Side-chain substitutions in a minibinder against a Nocardiopsis CdiI-domain protein

The starting design is a 92-residue helical minibinder, and its target is a CdiI immunity protein domain-containing protein from Nocardiopsis. All structures here are predictions, and every change in binding is a computer model's judgment of them, not a measurement.

Target sequence: MKMDPETLDKSTELADIKRVFETLLHQDWTIEGNTLEEVLENNHGLEGTRDGVRDGARILIESSLTDRRLDDLIFGYWDAGYEPEAEGFDGWREVLREIVRLCDAYDRPRTTRSDIRETPTFAEAMRPDAMTTRP

Starting binder: GLVEELIKLFKEASAIAKKVKKVAKKPGPNDEDFEKFRKDKKEVNNKIKKKIIEGADKIGLKELLDKLVEKYGGNMPRSKERIKKIVKKARQ

Predicted complex (target, then binder):
């Protein structure tokens, strides 16, 4: 696949991640949520397209695209209104990595993703002093 | 004037985005539904970019931003950085 923004804009492999930026992270994206995480939560964790979104994000993360070329694609061709630096990210790759992380989190059962830790990990079970909670 | 037209376009883009969101939330949305609203939103966004560049050329970027915030309020703070970016890229 050629890595110029015009060619990538037409890519079927990037169609799902493109749709996230075009339809959720648009110029008025805060109507969708106050944070990237809320936007995705309010849209069913991208159920139905999540695999395609994650795969497309990984392609861009691992690409040789410069930060400027990523911006030409996402801001220029896809009309994203989300601003990485205004939201505490250092460029589009950090935003894309967060999208991958959220997609991975949504693939887990809700009880596992919540703060409920009913079964300690192996490491936690093997540290008796960490498990000692006496009044 | 130019600022009022730009705000009308912002509201139009927001209305299209809300319609796309409704389609995305219903069971079994298809690509044709998304494509229709995506095309409409891209057309409005192109008009927005052109008006921002025109406004910055006519009255200056700072004055444009100040008037946008003044007339249509505090829900514009994130748009300020995007507007600056649009003008910066156009002047490269």

The binder's first helix lies along the target's Thr23, His26, Asp28, Ile31 and Glu32. Its second helix meets the target's Arg19 and Glu22 and offers lysines to Asp79. Its fourth helix rests on the target's Phe75, with Lys85 and Lys89 reaching the acidic pair Asp71 and Asp72. Each variant is built on and compared with the template, the best design so far. Substituted residues always belong to the binder.

Variant 1. With arginine in place of Lys49, glycine in place of Arg82 and phenylalanine in place of Gln92, predicted affinity is lower. In the template, Lys49 pairs with the target's Asp79, Arg82 hydrogen-bonds to Gln27 and lies against Phe75, and Gln92 only grazes Arg68. The variant cannot be placed reliably. Glycine removes a side chain and tends to loosen helices, but any of the three substitutions could be responsible.

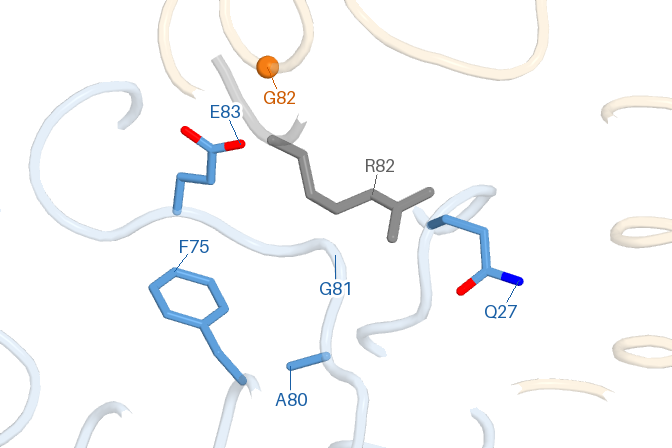
Glycine (orange) in place of Arg82 (gray), with the target's Gln27, Phe75 and Glu83 in blue. In every panel, a dashed line is a polar contact in that particular model; only those that persist from model to model count as bonds in the text.

Variant 2. Tyrosine in place of Arg78 ranks lower. This loop arginine rests on the target's Trp29 and Thr30 and forms a salt bridge with Glu87. Neutral tyrosine cannot supply that charge, which may be why no dependable binding mode emerges.

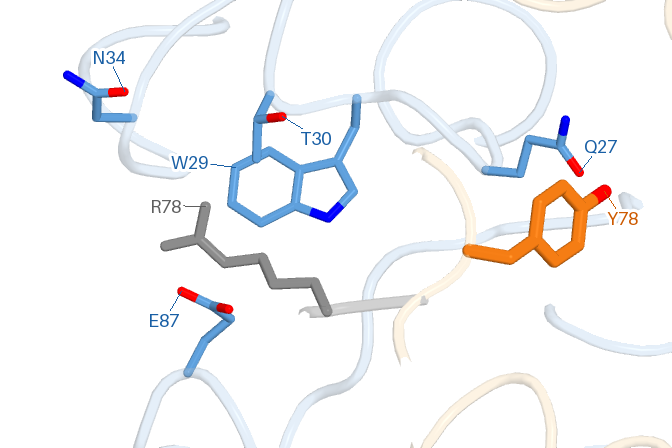
Tyrosine in place of Arg78, overlaid on the template's pose near the target's Trp29, Thr30 and Glu87.

Variant 3. Lysine in place of Phe34 is predicted to be harmful. The ring, on the second helix, lies against the target's Arg19, and aromatic faces are good partners for arginine. Lysine would bring like charges together, a plausible cost, although the variant's position is too uncertain to confirm it.

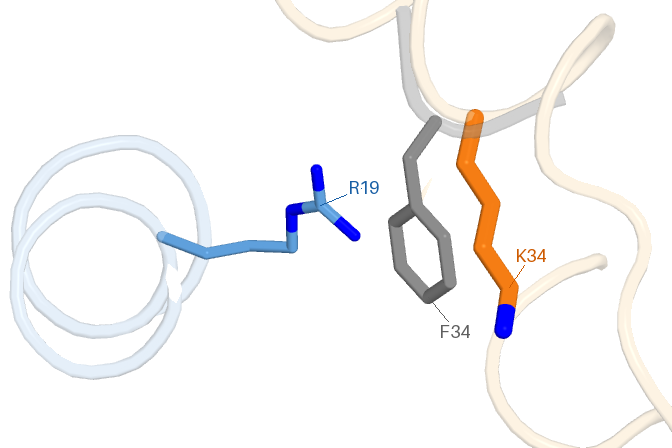
Lysine in place of Phe34, overlaid on the template's pose beside the target's Arg19.

Variant 4. Glutamate in place of Lys49 lowers predicted affinity. Reversing this charge on the second helix probably turns attraction to the target's Asp79 into repulsion. The model finds no convincing arrangement for the complex.

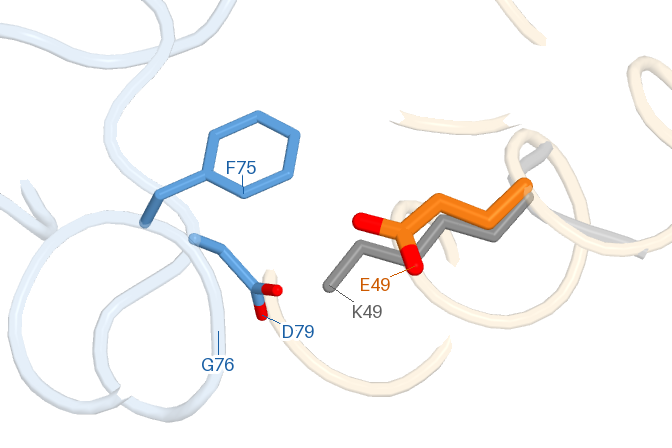
Glutamate in place of Lys49, overlaid on the template's pose near the target's Gly76 and Asp79.

Variant 5. Valine in place of Ile48 ranks lower. The isoleucine hardly reaches the target's Gln27, and the variant's placement is uncertain, so the contacts do not explain the loss.

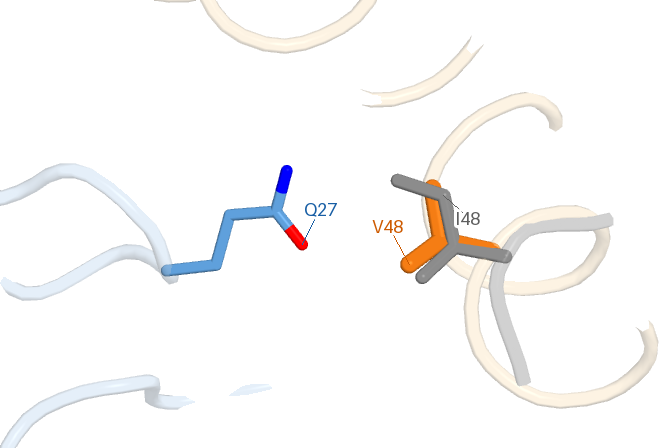
Valine in place of Ile48, overlaid on the template's pose with the target's Gln27.

Variant 6. Arginine in place of Ser14 leaves predicted affinity about the same. On the first helix, serine's hydrogen bond to the target's Asp28 gives way to a salt bridge and packing against Asp28 and Ile31. The richer contacts bring no clear benefit, and the starting design remains the template.

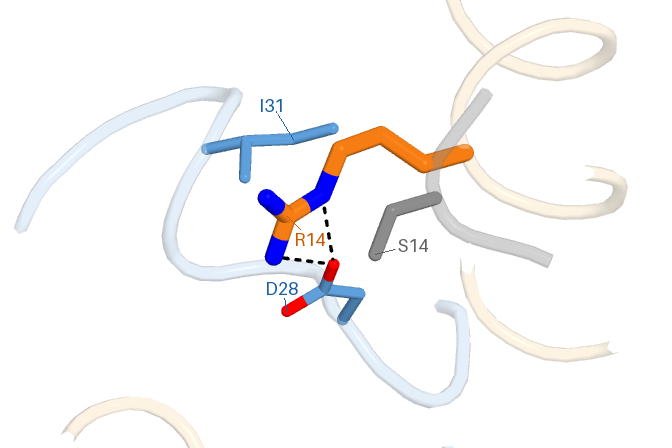
Arginine in place of Ser14, with the target's Asp28 and Ile31.

Variant 7. Lysine in place of Ser14 raises predicted affinity. It lies against the target's Asp28 instead of hydrogen-bonding to it. A positive side chain is reasonable beside an acid, but arginine is positive too, and the contacts do not reveal why lysine fares better. This variant becomes the template.

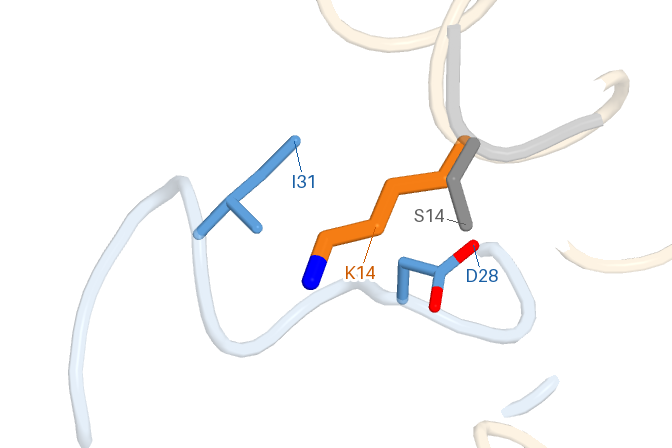
Lysine in place of Ser14 near the target's Asp28 and Ile31, with the earlier binder overlaid on the new pose.

Variant 8. With asparagine in place of Arg82, predicted affinity is much lower. In the current template, this fourth-helix arginine stretches across the target's Phe75, Gly81 and Glu83. The shorter asparagine may cover too little of that surface in this setting, and the complex is no longer modelled with confidence.

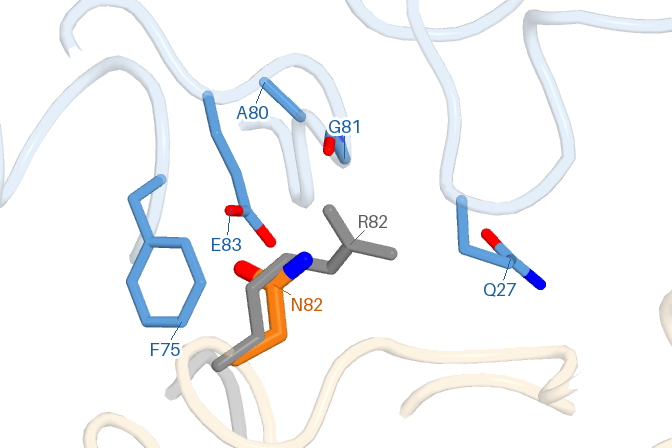
Asparagine in place of Arg82, overlaid on the template's pose near the target's Phe75, Gly81 and Glu83.

Variant 9. Lysine in place of Ala13, lysine in place of Phe34 and tyrosine in place of Lys42 together rank far lower. Ala13 only brushes the target's Gln27 and Asp28, Phe34 covers Arg19, and Lys42 binds Asp79 and the backbone of Tyr77. No reliable pose results. Lys34 is already unfavorable alone in variant 3, but the shares of the other two are unknown.

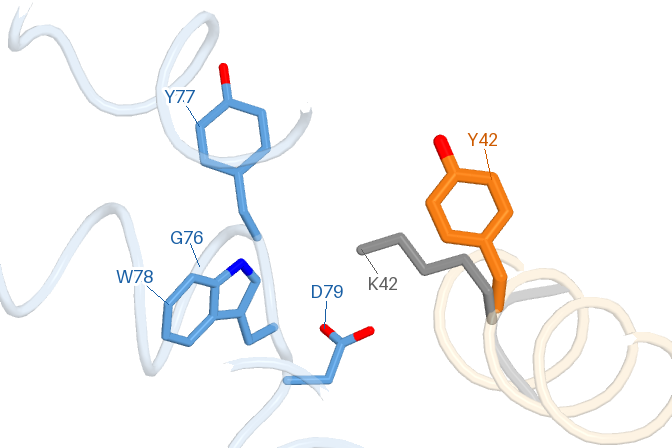
Tyrosine in place of Lys42, overlaid on the template's pose near the target's Tyr77 and Asp79.

Variant 10. Methionine in place of Lys21, isoleucine in place of Arg82 and threonine in place of Lys85 are predicted to be very harmful together. Lys21 meets the target's Glu32 and the backbone of Ile31, Arg82 reaches Glu83, and Lys85 pairs with Asp71 while lying on Phe75. Losing three positive charges from an acidic surface may explain why the model cannot settle on a pose.

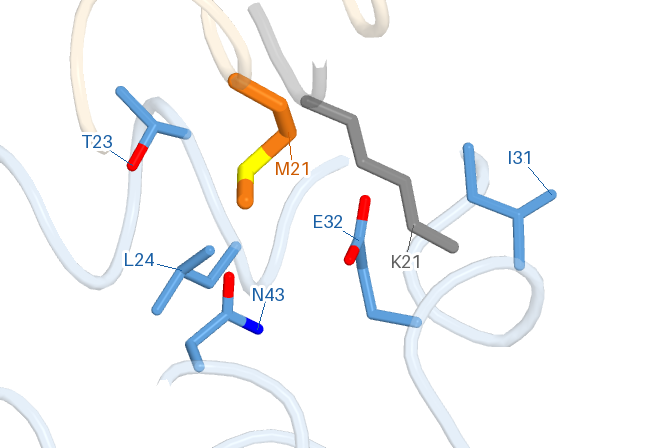
Methionine in place of Lys21, with the target's Thr23, Ile31 and Glu32.

Variant 11. Tyrosine in place of Arg78, now on the Lys14 template, ranks lower. Here the arginine lies against the target's Gln27, and tyrosine does likewise. The contacts leave the drop unexplained, though the lost charge may count even without a direct partner.

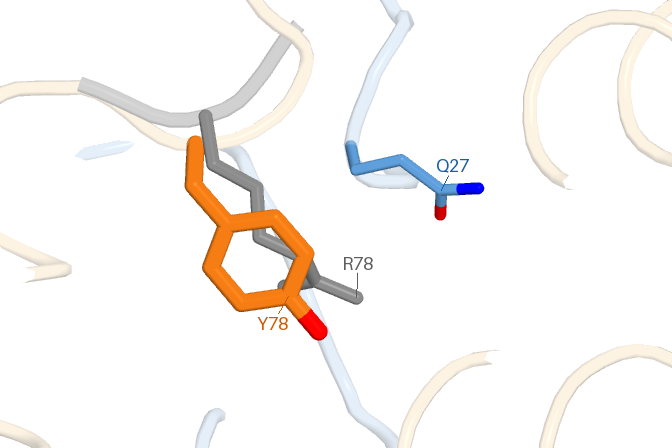
Tyrosine in place of Arg78, beside the target's Gln27.

Variant 12. With tyrosine in place of Lys41, tryptophan in place of Ile86 and histidine in place of Lys89, predicted affinity is higher. Lys41 simply rests on the target's His26, whereas tyrosine also hydrogen-bonds to His26, Asp28 and the backbone of Gln27 and Asp28. Trp86 keeps isoleucine's contact with Phe75 and extends to Gln27. His89 gives up lysine's salt bridges to Asp71 and Asp72, but hydrogen-bonds to Asp71 and lies against Asp72 and Phae75's ring.

The binder also shifts, bringing its Lys14 and Lys18 onto the target's Ile31, while its Lys42 lets go of the Tyr77 backbone. Rings that both pack and hydrogen-bond plausibly suit this partly polar surface, though no single substitution can take the credit. All three enter the template.

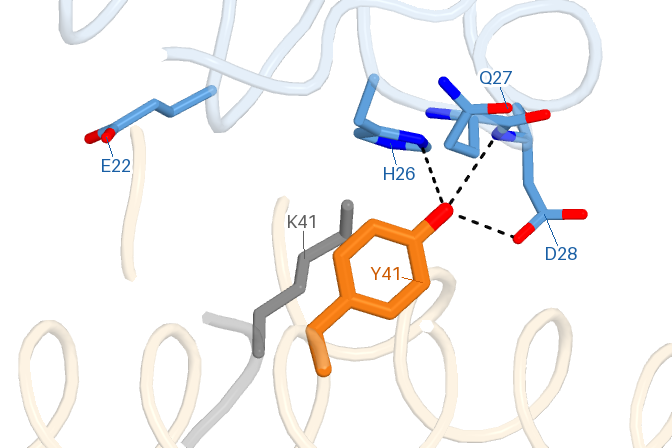
Tyrosine in place of Lys41, with the target's His26, Gln27 and Asp28.

Variant 13. Glutamate in place of Lys25, tyrosine in place of Arg82 and arginine in place of Lys85 lower predicted affinity. Glu25 loses lysine's hold on the target's His44. Tyr82 packs against Gln27 and Phe75 but lacks arginine's salt bridge to Glu83 and its hydrogen bonds to the Gln27 and Gly81 backbone. Arg85 preserves the contacts with Asp71 and Phe75. The first helix also slips off Ile31, so the loss could have several sources.

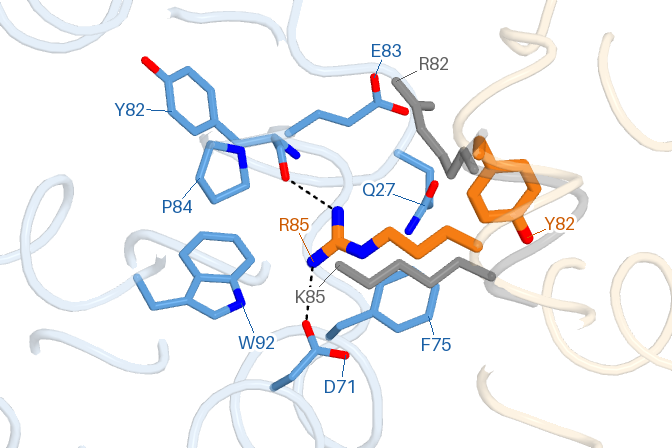
Tyrosine in place of Arg82 and arginine in place of Lys85, with the target's Gln27, Asp71, Phe75 and Glu83.

Variant 14. Asparagine in place of Arg82, this time alongside Tyr41, Trp86 and His89, is predicted to be helpful. It gives up arginine's salt bridge and backbone hydrogen bonds and simply lies against the target's Glu83. Meanwhile the binder's Asn45 and Pro77 gain contact with the target's Gln27, although Tyr41 loses its backbone hydrogen bonds and Arg78 its salt bridge to Asp28. The contrast with variant 8 shows that context matters: with Trp86 covering Phe75, a smaller residue may let its neighbors settle around Gln27. Asn82 joins the template.

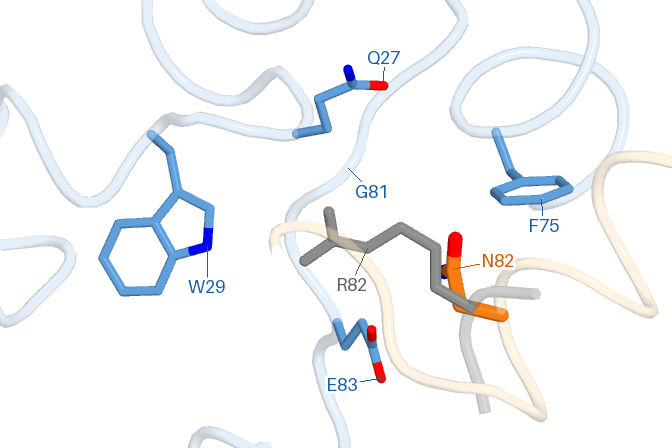
Asparagine in place of Arg82, with the target's Gln27, Phe75, Gly81 and Glu83.

Variant 15. Isoleucine in place of Val20, tryptophan in place of Phe37 and glycine in place of Arg38 rank much lower. Ile20 still touches the target's Thr23, but Trp37 fails to keep phenylalanine's contact there. Gly38 forfeits the salt bridge to Glu22 and may weaken the second helix. Positions 37 and 38 are the likelier causes, though neither is tested alone.

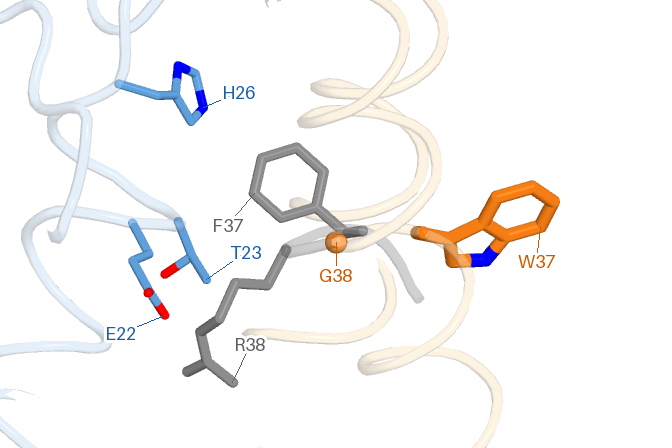
Tryptophan in place of Phe37 and glycine in place of Arg38, with the target's Glu22, Thr23 and His26.

Variant 16. Tyrosine in place of Arg78 on the Asn82 template sharply lowers predicted affinity. The arginine now hydrogen-bonds to the target's Gln27 and pairs with Asp79, while the variant has no trustworthy pose. Tyrosine falls short on all three templates where it is tried, suggesting that this loop benefits from a flexible, positive side chain.

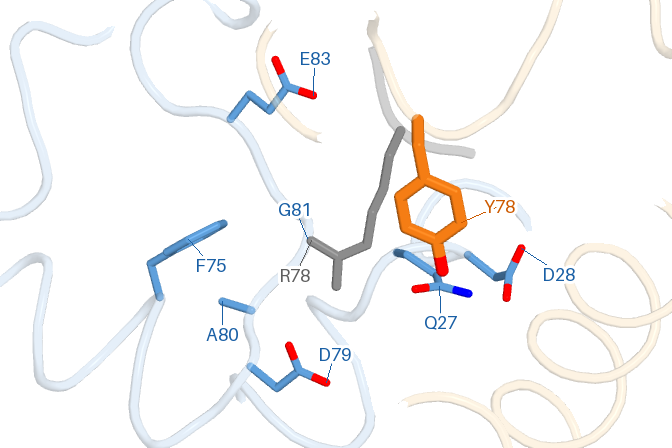
Tyrosine in place of Arg78, overlaid on the template's pose near the target's Gln27, Asp28 and Asp79.

The best design overall is variant 14, carrying Lys14, Tyr41, Asn82, Trp86 and His89. It ranks far above the start, and its interface is predicted with confidence.

Final binder: GLVEELIKLFKEAKAIAKKVKKVAKKPGPNDEDFEKFRKDYKEVNNKIKKKIIEGADKIGLKELLDKLVEKYGGNMPRSKENIKKWVKHARQ

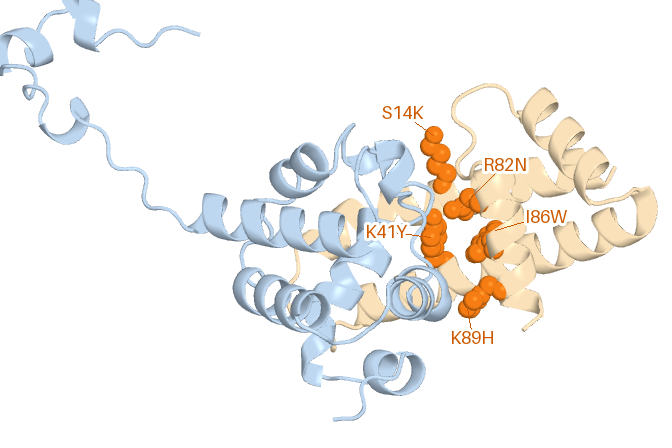
The final complex, with the target in pale blue, the binder in pale orange and the side chains that differ from the start as orange spheres.

The predictions favor a binder that meets this target's acids with positive side chains: Lys14 at Asp28, Arg38 at Glu22, Arg78 at Asp79 and Lys85 at Asp71. They also favor rings on its other surfaces, with the binder's Phe34 on Arg19, Phe37 on Thr23, Tyr41 along His26 to Asp28, Trp86 on Phe75 and His89 against Gly76. Support for most of these comes from contacts and grouped substitutions, and is most direct at positions 14, 34 and 78.

The target's Gln27 is a hub, gathering the binder's Tyr41, Asn45, Pro77 and Arg78. Nearby, position 82 favors a small polar asparagine, but only once Tyr41, Trp86 and His89 are present. The predictions argue against lysine facing the target's Arg19, glutamate facing its Asp79, tyrosine at binder position 78, valine at 48, and removing several positive charges at once.